An antibody Fv against a Kocuria transcriptional regulator

The starting design is an antibody Fv, with heavy (HC) and light (LC) variable domains, modelled against a transcriptional regulator from Kocuria, possibly just one domain of it.

Target sequence: MQSARQRFADSKPYEIVDQWEDLQGPTTGTITLPQRLCWAPYRTLDLSTIGGRRVLVREVMDNGTKEDQAHYLNGRIIQSVWNEMLLPPATRKRWATRFPDKLSRVGKHD

Starting design: VH: EVQLQESGAELMKPGASVKISCKATGYNVVEYLMEWIKQRPGHSLEWIGEILHGNGYTYYNEKVKGKVTFTADASSNTAYMQLSSLTSEDSAVYYCARDSGDNIYWGQGTTLTVSS VL: DIELTQSPATLSVTPGDSVSLSCRASQSVGSNLHWYQQKSHESPRLLIKYASQSASGIPSRFSGSGSGTDFTLSINSVETEDFGVYFCQQTLYYPPTFGGGTKLDIK

Co-folded model of the target and the binder:
């Protein structure tokens, strides 16, 4: 039963938290991502920097489950780098479609 | 060594504008998030807003909407907060602060007094 | 905005006493609650981040606990250098907000 639910989650091409308020991640300090989410040799990310925020948002959106997103991401962190991030087009579209009043499809964040 | 040096105390009339500076040493001001905090005498701290100067991101507390503007000058490594249409409610100490990942570096505070 | 209510407003203690300061949030902030110390005529100083993690260089007599809506800062064996005002801050929801403070008077 748990194995089948895990396989359903792993086989789904994309996950997004159900509600914006589920995003309970930190906004200050540093985060170290587990290797399963960030394959780069430097996985400790400084949230006070644009670069740290970009890497965090990209890796967790691209590779994370809903639980990972809720644990590592904060909506304000996403919004602070959203307009200038390079993301896979499908990822950007799916997140902007799910949260249209929080994230713009193109250009500057609100 | 990271340091934030704010401009000196200001005495202003109601209706005027003031620009408080925060000069950074030991790092580039455009690389790190800067926050601004207000503290009225005998009151708690009030978060004014934040700026990531390198990408133009700003966020202001709704309570200061239209009153506050953040800017920075990369050549002088100095951040600025401008307050407009001053009232007695703006009399406070104003801090700039930088989150460093492990700690927070604070300016020494700028005392603003608005009196008729 | 998230309201943080600190109690007591003032606490008078003798050096060597142990004290607990309370911070209550108007809704859950998870563990996104931080504690600051501010001495007279000084900038605030971060003591505890994320409810229970000591900031760099903070003496071990300071500790934090709690999650959700109820948080505690504990000071074991208060020293004369500890007098001042203590603020809690939440950073889960924007704008970040601070509590009203607890003044620790030492005599």
């Amino acid at each position: 039963m748990q194995s089948a639910r895990q396989r359903f989650a792993d086989s789904k091409p994309y996950e997004i938290v159900d509600q914006w308020e589920d995003l309970q991640g930190p906004t200050t300090g540093t985060i170290t991502l587990p290797q399963r989410l960030c394959w780069a040799p430097y996985r400790t990310l400084d949230l006070s920097t644009i670069g740290g925020r970009r890497v965090l948002v990209r890796e967790v959106m691209d590779n994370g489950t809903k639980e990972d997103q809720a644990h590592y991401l904060n909506g304000r962190i996403i919004q602070s780098v959203w307009n200038e991030m390079l993301l896979p087009p499908a990822t950007r579209k799916r997140w902007a479609t799910r949260f249209p009043d929080k994230l713009s499809r193109v250009g500057k964040h609100d | 060594e990271v340091q934030l040096q704010e401009s000196g105390a200001e005495l202003m009339k109601p209706g005027a504008s003031v620009k408080i500076s925060c000069k950074a040493t030991g790092y580039n001001v455009v690389e790190y998030l800067m926050e601004w905090i207000k503290q009225r005498p005998g009151h708690s701290l009030e978060w004014i807003g934040e700026i990531l100067h390198g990408n133009g991101y700003t966020y202001y507390n709704e309570k200061v909407k239209g009153k506050v503007t953040f800017t920075a000058d990369a050549s002088s490594n100095t951040a600025y907060m401008q307050l407009s249409s001053l009232t007695s409610e703006d009399s406070a100490v104003y801090y700039c602060a930088r989150d460093s990942g492990d700690n927070i570096y604070w300016g020494q505070g700028t005392t603003l007094t608005v009196s008729s | 905005d998230i309201e943080l209510t600190q109690s007591p407003a003032t606490l008078s203690v003798t050096p060597g006493d142990s004290v607990s300061l309370s911070c209550r949030a108007s809704q859950s902030v998870g563990s996104n609650l931080h504690w600051y110390q501010q001495k007279s005529h000084e900038s605030p100083r971060l003591l505890i981040k994320y409810a229970s993690q000591s900031a760099s260089g903070i003496p071990s007599r300071f500790s934090g606990s709690g999650s959700g809506t109820d948080f505690t800062l504990s000071i074991n064996s208060v020293e004369t250098e500890d007098f001042g005002v203590y603020f809690c801050q939440q950073t889960l929801y924007y704008p970040p907000t601070f509590g009203g403070g607890t003044k620790l008077d030492i005599k």

Numbering runs sequentially along each chain, and residues without HC or LC are the target's. HC Tyr32, HC Leu33 and HC Asp99 gather around Ser48, while the second heavy loop meets helical residues including Ile50, Ser80 and Glu84. The light chain follows the loop from Gln24 to Thr28 and reaches Asn74 and Arg76.

All structures and binding changes here are computed predictions, not observations. Each step is compared with the baseline, the best design so far.

Q: Will HC Asn55Leu let the binder engage the target more strongly?

A: No, much less strongly, by prediction. The asparagine rests against Ile50 and Glu84 and hydrogen-bonds to Glu84 and the Ser80 backbone. Leucine's side chain cannot make those bonds, a likely cause, though the variant has no reliable pose to inspect.

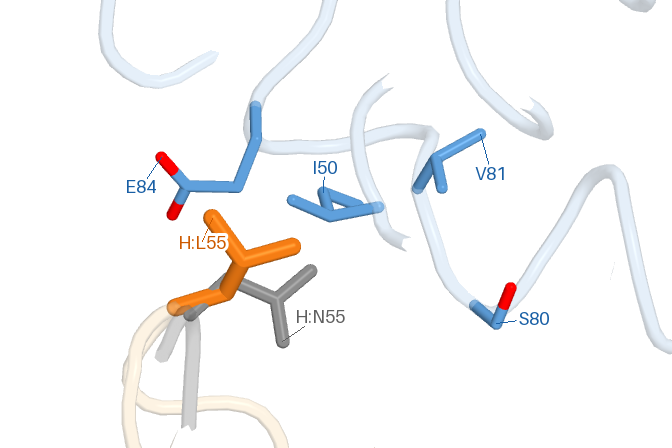
HC Asn55Leu near Ile50, Ser80, Val81 and Glu84, with the old side chain gray, the new one orange and target residues blue. Dashes in these pictures mark polar contacts in a single prediction; a bond that most other predictions lack is treated as absent in the text.

Q: Would HC Gly54Ala + LC Asn32Gln + LC Tyr94Phe be a step backward?

A: No, a predicted step forward, and the new baseline. LC Asn32 only grazed the target, whereas the longer glutamine hydrogen-bonds to the backbone of Gln24 and Gly25. LC Tyr93 also gains a bond to Gln24. HC Ala54 still just brushes Ile50, and LC Phe94 keeps the ring contacts with Thr27 and Arg76. The extra reach plausibly helps, but the swaps share the credit.

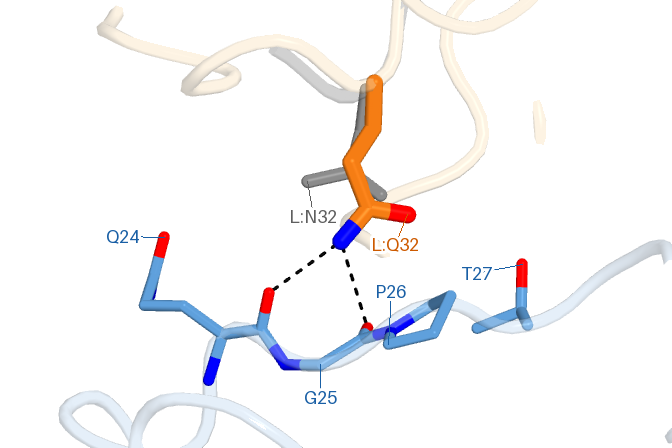
LC Asn32Gln beside Gln24, Gly25, Pro26 and Thr27.

Q: With HC Asp99Leu, would the binder hold the target more firmly?

A: Yes, it is expected to, and the swap is kept. Leucine gives up aspartate's hydrogen bond to the Gly29 backbone, retains the backbone bond to Ser48 and nestles against Thr28. Nearby, HC Gly101 gains a bond to Asp46, and HC Asp102 to Thr30. Burying a hydrocarbon here probably costs less than burying a charge.

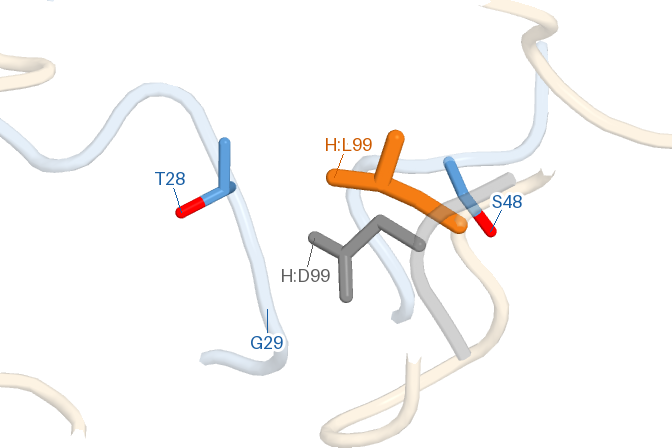
HC Asp99Leu among Thr28, Gly29 and Ser48.

Q: Will HC Tyr32His + HC Ser100Asp + LC Tyr50Phe + LC Leu92Pro strengthen binding?

A: No, predicted binding is far weaker. HC His32 loses the tyrosine's close fit with Thr49, and HC Asp100 puts a negative charge beside Asp46. LC Phe50, lacking a hydroxyl, drops the hydrogen bonds to Thr28, while LC Pro92 no longer leans on Gln24. Any of these could contribute.

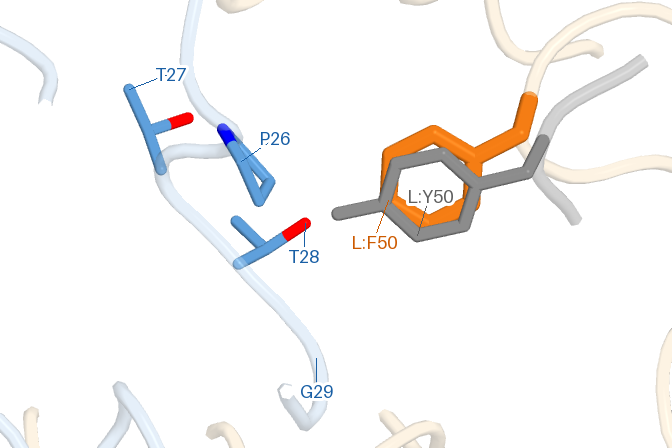
LC Tyr50Phe along Pro26, Thr27, Thr28 and Gly29.

Q: Would HC Leu33Ile + HC Leu99Ile + HC Ser100Arg + LC Leu92Trp set the binder back?

A: Yes, computed binding worsens sharply. The leucines touched Ser48, Thr28 and Gln24, respectively. Branching nearer the backbone or added bulk might spoil the fit, but the model cannot place this variant with confidence, so the cause stays open.

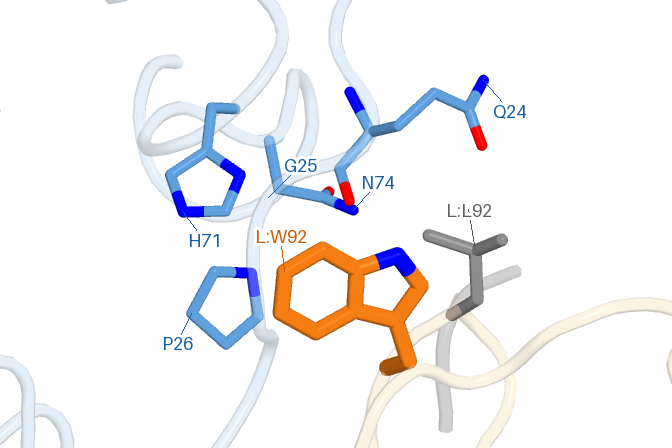
LC Leu92Trp near Gln24, Gly25, Pro26, His71 and Asn74.

Q: Given HC Asp102Glu + LC Tyr50Glu + LC Leu92Thr + LC Phe94Trp, would the grip be firmer?

A: No, far looser in the prediction. HC Glu102 loses the hydrogen bonds to Thr30, and LC Glu50 hardly reaches Pro26 or Thr28. LC Thr92 gives up Gln24, and LC Trp94 keeps Arg76 but leaves Thr27. LC Gln32 also loses its bonds to the target backbone, suggesting a looser hold along the whole loop.

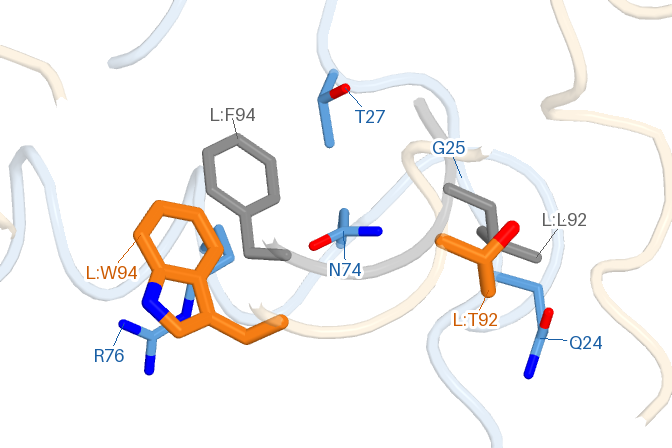
LC Leu92Thr and LC Phe94Trp with Gln24, Gly25, Thr27, Asn74 and Arg76.

Q: Will HC Asn55Asp + HC Tyr57Val + LC Tyr50Arg make for stronger engagement?

A: No, much weaker engagement is predicted, with no trustworthy pose. Aspartate cannot donate hydrogen bonds as HC Asn55 did, and may repel Glu84. The other swaps remove rings that lay against Ser80 and Pro26. Their separate costs are unknown.

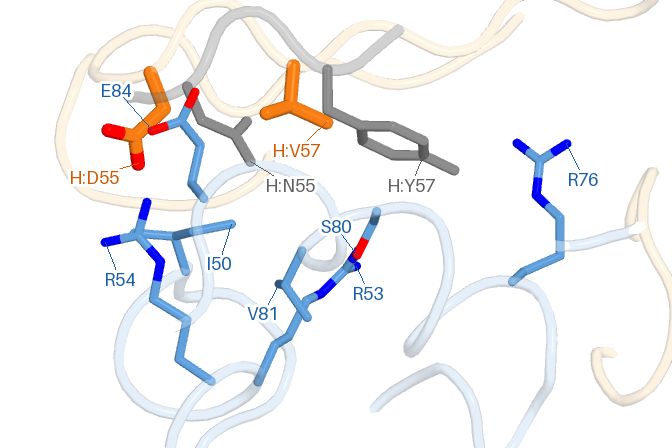
HC Asn55Asp and HC Tyr57Val near Ile50, Arg53, Ser80 and Glu84.

Q: Would LC Tyr93His be a step backward?

A: Yes, a large one in the model. Tyrosine hydrogen-bonds to Gln24, while histidine makes no lasting contact, probably because it is too short. HC Leu33 picks up Arg53, but HC Asp102 loses a bond to Thr30 and LC Thr91 slips off Thr28.

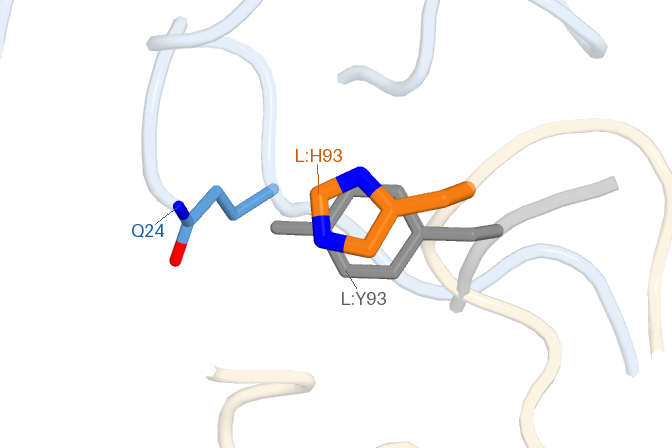
LC Tyr93His beside Gln24.

Q: Would a binder carrying HC Thr58Ile hold on more firmly?

A: No, it is expected to hold far less firmly. The threonine had no stable target contact. The isoleucine's backbone gains a hydrogen bond to His109, while LC Thr91 loses its fit against Thr28. These contacts do not explain so large a drop.

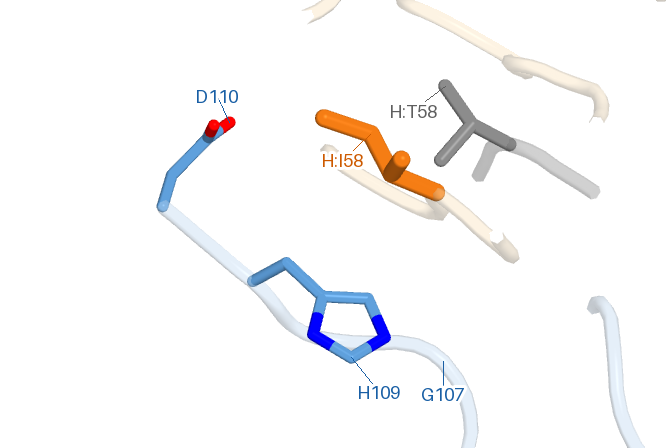
HC Thr58Ile near Gly107, His109 and Asp110.

Q: Will HC Gly101Arg + HC Asp102His + LC Thr91His + LC Phe94Gln tighten the interaction?

A: No, modelled binding falls steeply. LC His91 and LC Gln94 hydrogen-bond to Arg76, and HC Glu35 and HC Glu50 form salt bridges with it. However, HC Arg101 trades a backbone bond to Asp46 for packing there and at Thr30, HC His102 lets go of Thr30, and HC Asn55 loses its bond to Glu84. The polar gains around Arg76 apparently fail to compensate.

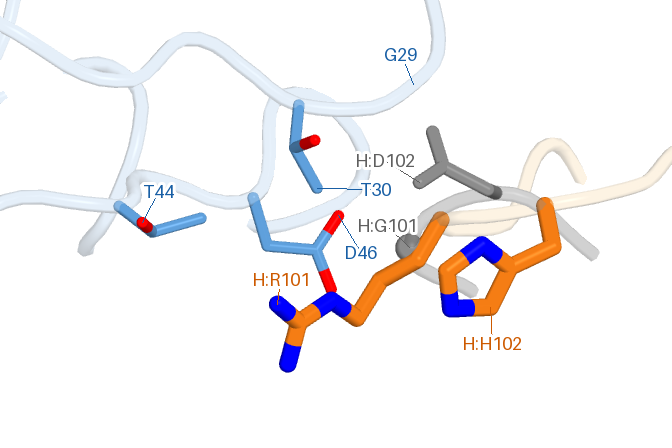
HC Gly101Arg and HC Asp102His near Gly29, Thr30, Thr44 and Asp46.

Q: Would HC Tyr59Gln + LC Tyr50Phe + LC Leu92Pro cost the binder ground?

A: Yes, a great deal, by prediction. HC Gln59 only skims Arg76, where the tyrosine sat snugly. The light-chain swaps again remove hydrogen bonds to Thr28 and packing against Gln24. That pair has now featured in both of the steps using LC Phe50, which casts suspicion on it without isolating either swap.

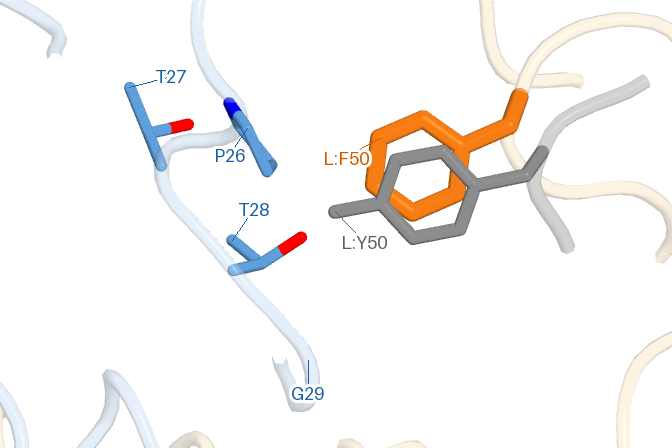
LC Tyr50Phe with Pro26, Thr27, Thr28 and Gly29.

Q: With LC Thr91Val, would the hold be firmer?

A: No, the computed hold is much weaker. Valine has threonine's shape with a methyl replacing the hydroxyl. Its backbone still bonds to Thr27, but the packing against Thr28 goes, as does a bond from HC Asp102 to Thr30. Valine seems to fit poorly among these particular neighbors.

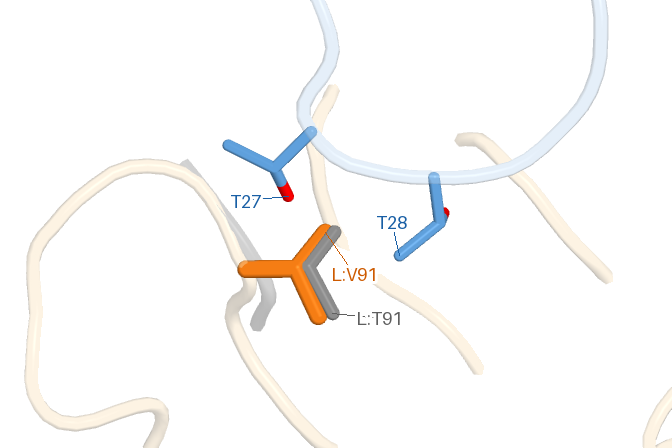
LC Thr91Val beside Thr27 and Thr28.

Q: Will HC Ser100Ala let the binder engage more strongly?

A: No, far less strongly, the model predicts. Serine lightly touches Asp46 and Ser48, and alanine brushes only Ser48. So small a change in contacts leaves the result unexplained.

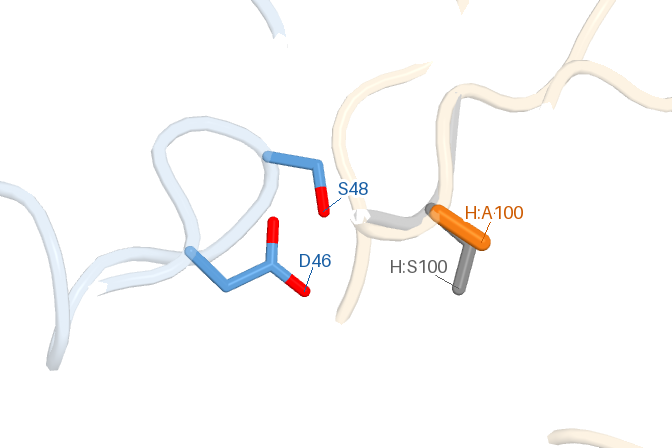
HC Ser100Ala beside Asp46 and Ser48.

Q: Would LC Phe94Tyr be a step backward?

A: Yes, predicted binding worsens. Either ring lies against Thr27 and Arg76, and HC Gly101 even gains a backbone bond with Gly29. The restored hydroxyl finds no target partner and may be costly to bury. This reversal suggests phenylalanine contributed to the earlier gain.

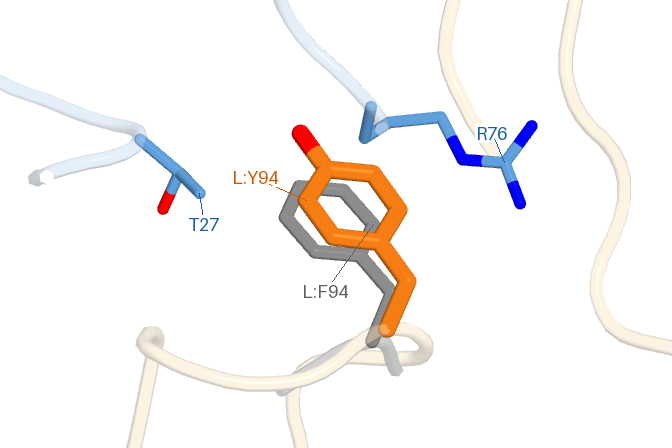
LC Phe94Tyr against Thr27 and Arg76.

Q: Given HC Ser100Ala + HC Ile104Ser + LC Thr91Val + LC Pro96Val, would the binder hold more firmly?

A: Yes, more firmly by prediction, and all four are kept. HC Ala100 now presses against Ser48 and bonds backbone to backbone with Gly29. The LC Val91 backbone switches from Thr27 to Arg76, which LC Val96 grazes, while HC Ser104 stays clear of the target. HC Glu31 gains a backbone bond with Ile50, and HC Leu33 shifts its packing from Ser48 to Arg53, though HC Leu99 leaves Thr28 and HC Tyr59 leaves Arg76. HC Ser100Ala and LC Thr91Val each hurt alone, so the combination probably lets the binder settle differently.

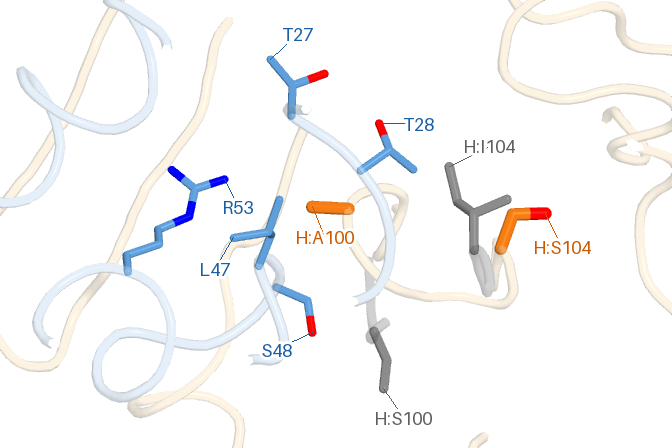
HC Ser100Ala and HC Ile104Ser near Thr27, Thr28, Leu47, Ser48 and Arg53, with the old binder laid onto the new pose.

This last baseline is the best design overall, with a confidently modelled interface and far better predicted binding than the start. It carries HC Gly54Ala + HC Asp99Leu + HC Ser100Ala + HC Ile104Ser + LC Asn32Gln + LC Thr91Val + LC Tyr94Phe + LC Pro96Val.

Final design: VH: EVQLQESGAELMKPGASVKISCKATGYNVVEYLMEWIKQRPGHSLEWIGEILHANGYTYYNEKVKGKVTFTADASSNTAYMQLSSLTSEDSAVYYCARLAGDNSYWGQGTTLTVSS VL: DIELTQSPATLSVTPGDSVSLSCRASQSVGSQLHWYQQKSHESPRLLIKYASQSASGIPSRFSGSGSGTDFTLSINSVETEDFGVYFCQQVLYFPVTFGGGTKLDIK

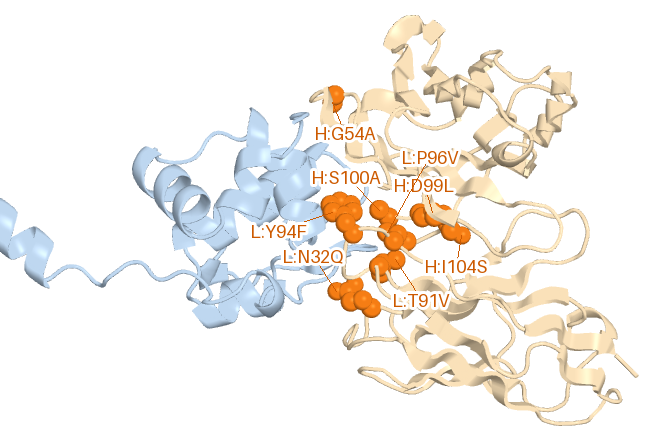
The whole final complex, target pale blue and binder pale orange, with side chains that differ from the start as orange spheres.

What does this target want? Along Gln24 to Thr30, the predictions favor hydrogen-bonding side chains with the right reach: LC Gln32, LC Tyr50, LC Tyr93 and HC Asp102, with LC Leu92 packed against Gln24. Around Ser48 and Ile50 they favor backbone bonds supported by HC Tyr32, HC Leu33 and a small HC residue 100, with leucine preferred to aspartate at HC 99. On the helical side, they favor the amide of HC Asn55 for Ser80 and Glu84, and the plain ring of LC Phe94 against Arg76, which also pairs with HC Glu50.

They disfavor HC Leu55, LC His93, HC Ile58 and LC Tyr94. On weaker evidence from combined swaps, they also argue against acids beside Asp46 or Glu84 and against removing the hydroxyl of LC Tyr50. HC Ala100 and LC Val91 are favored only together, in the company of HC Ser104 and LC Val96.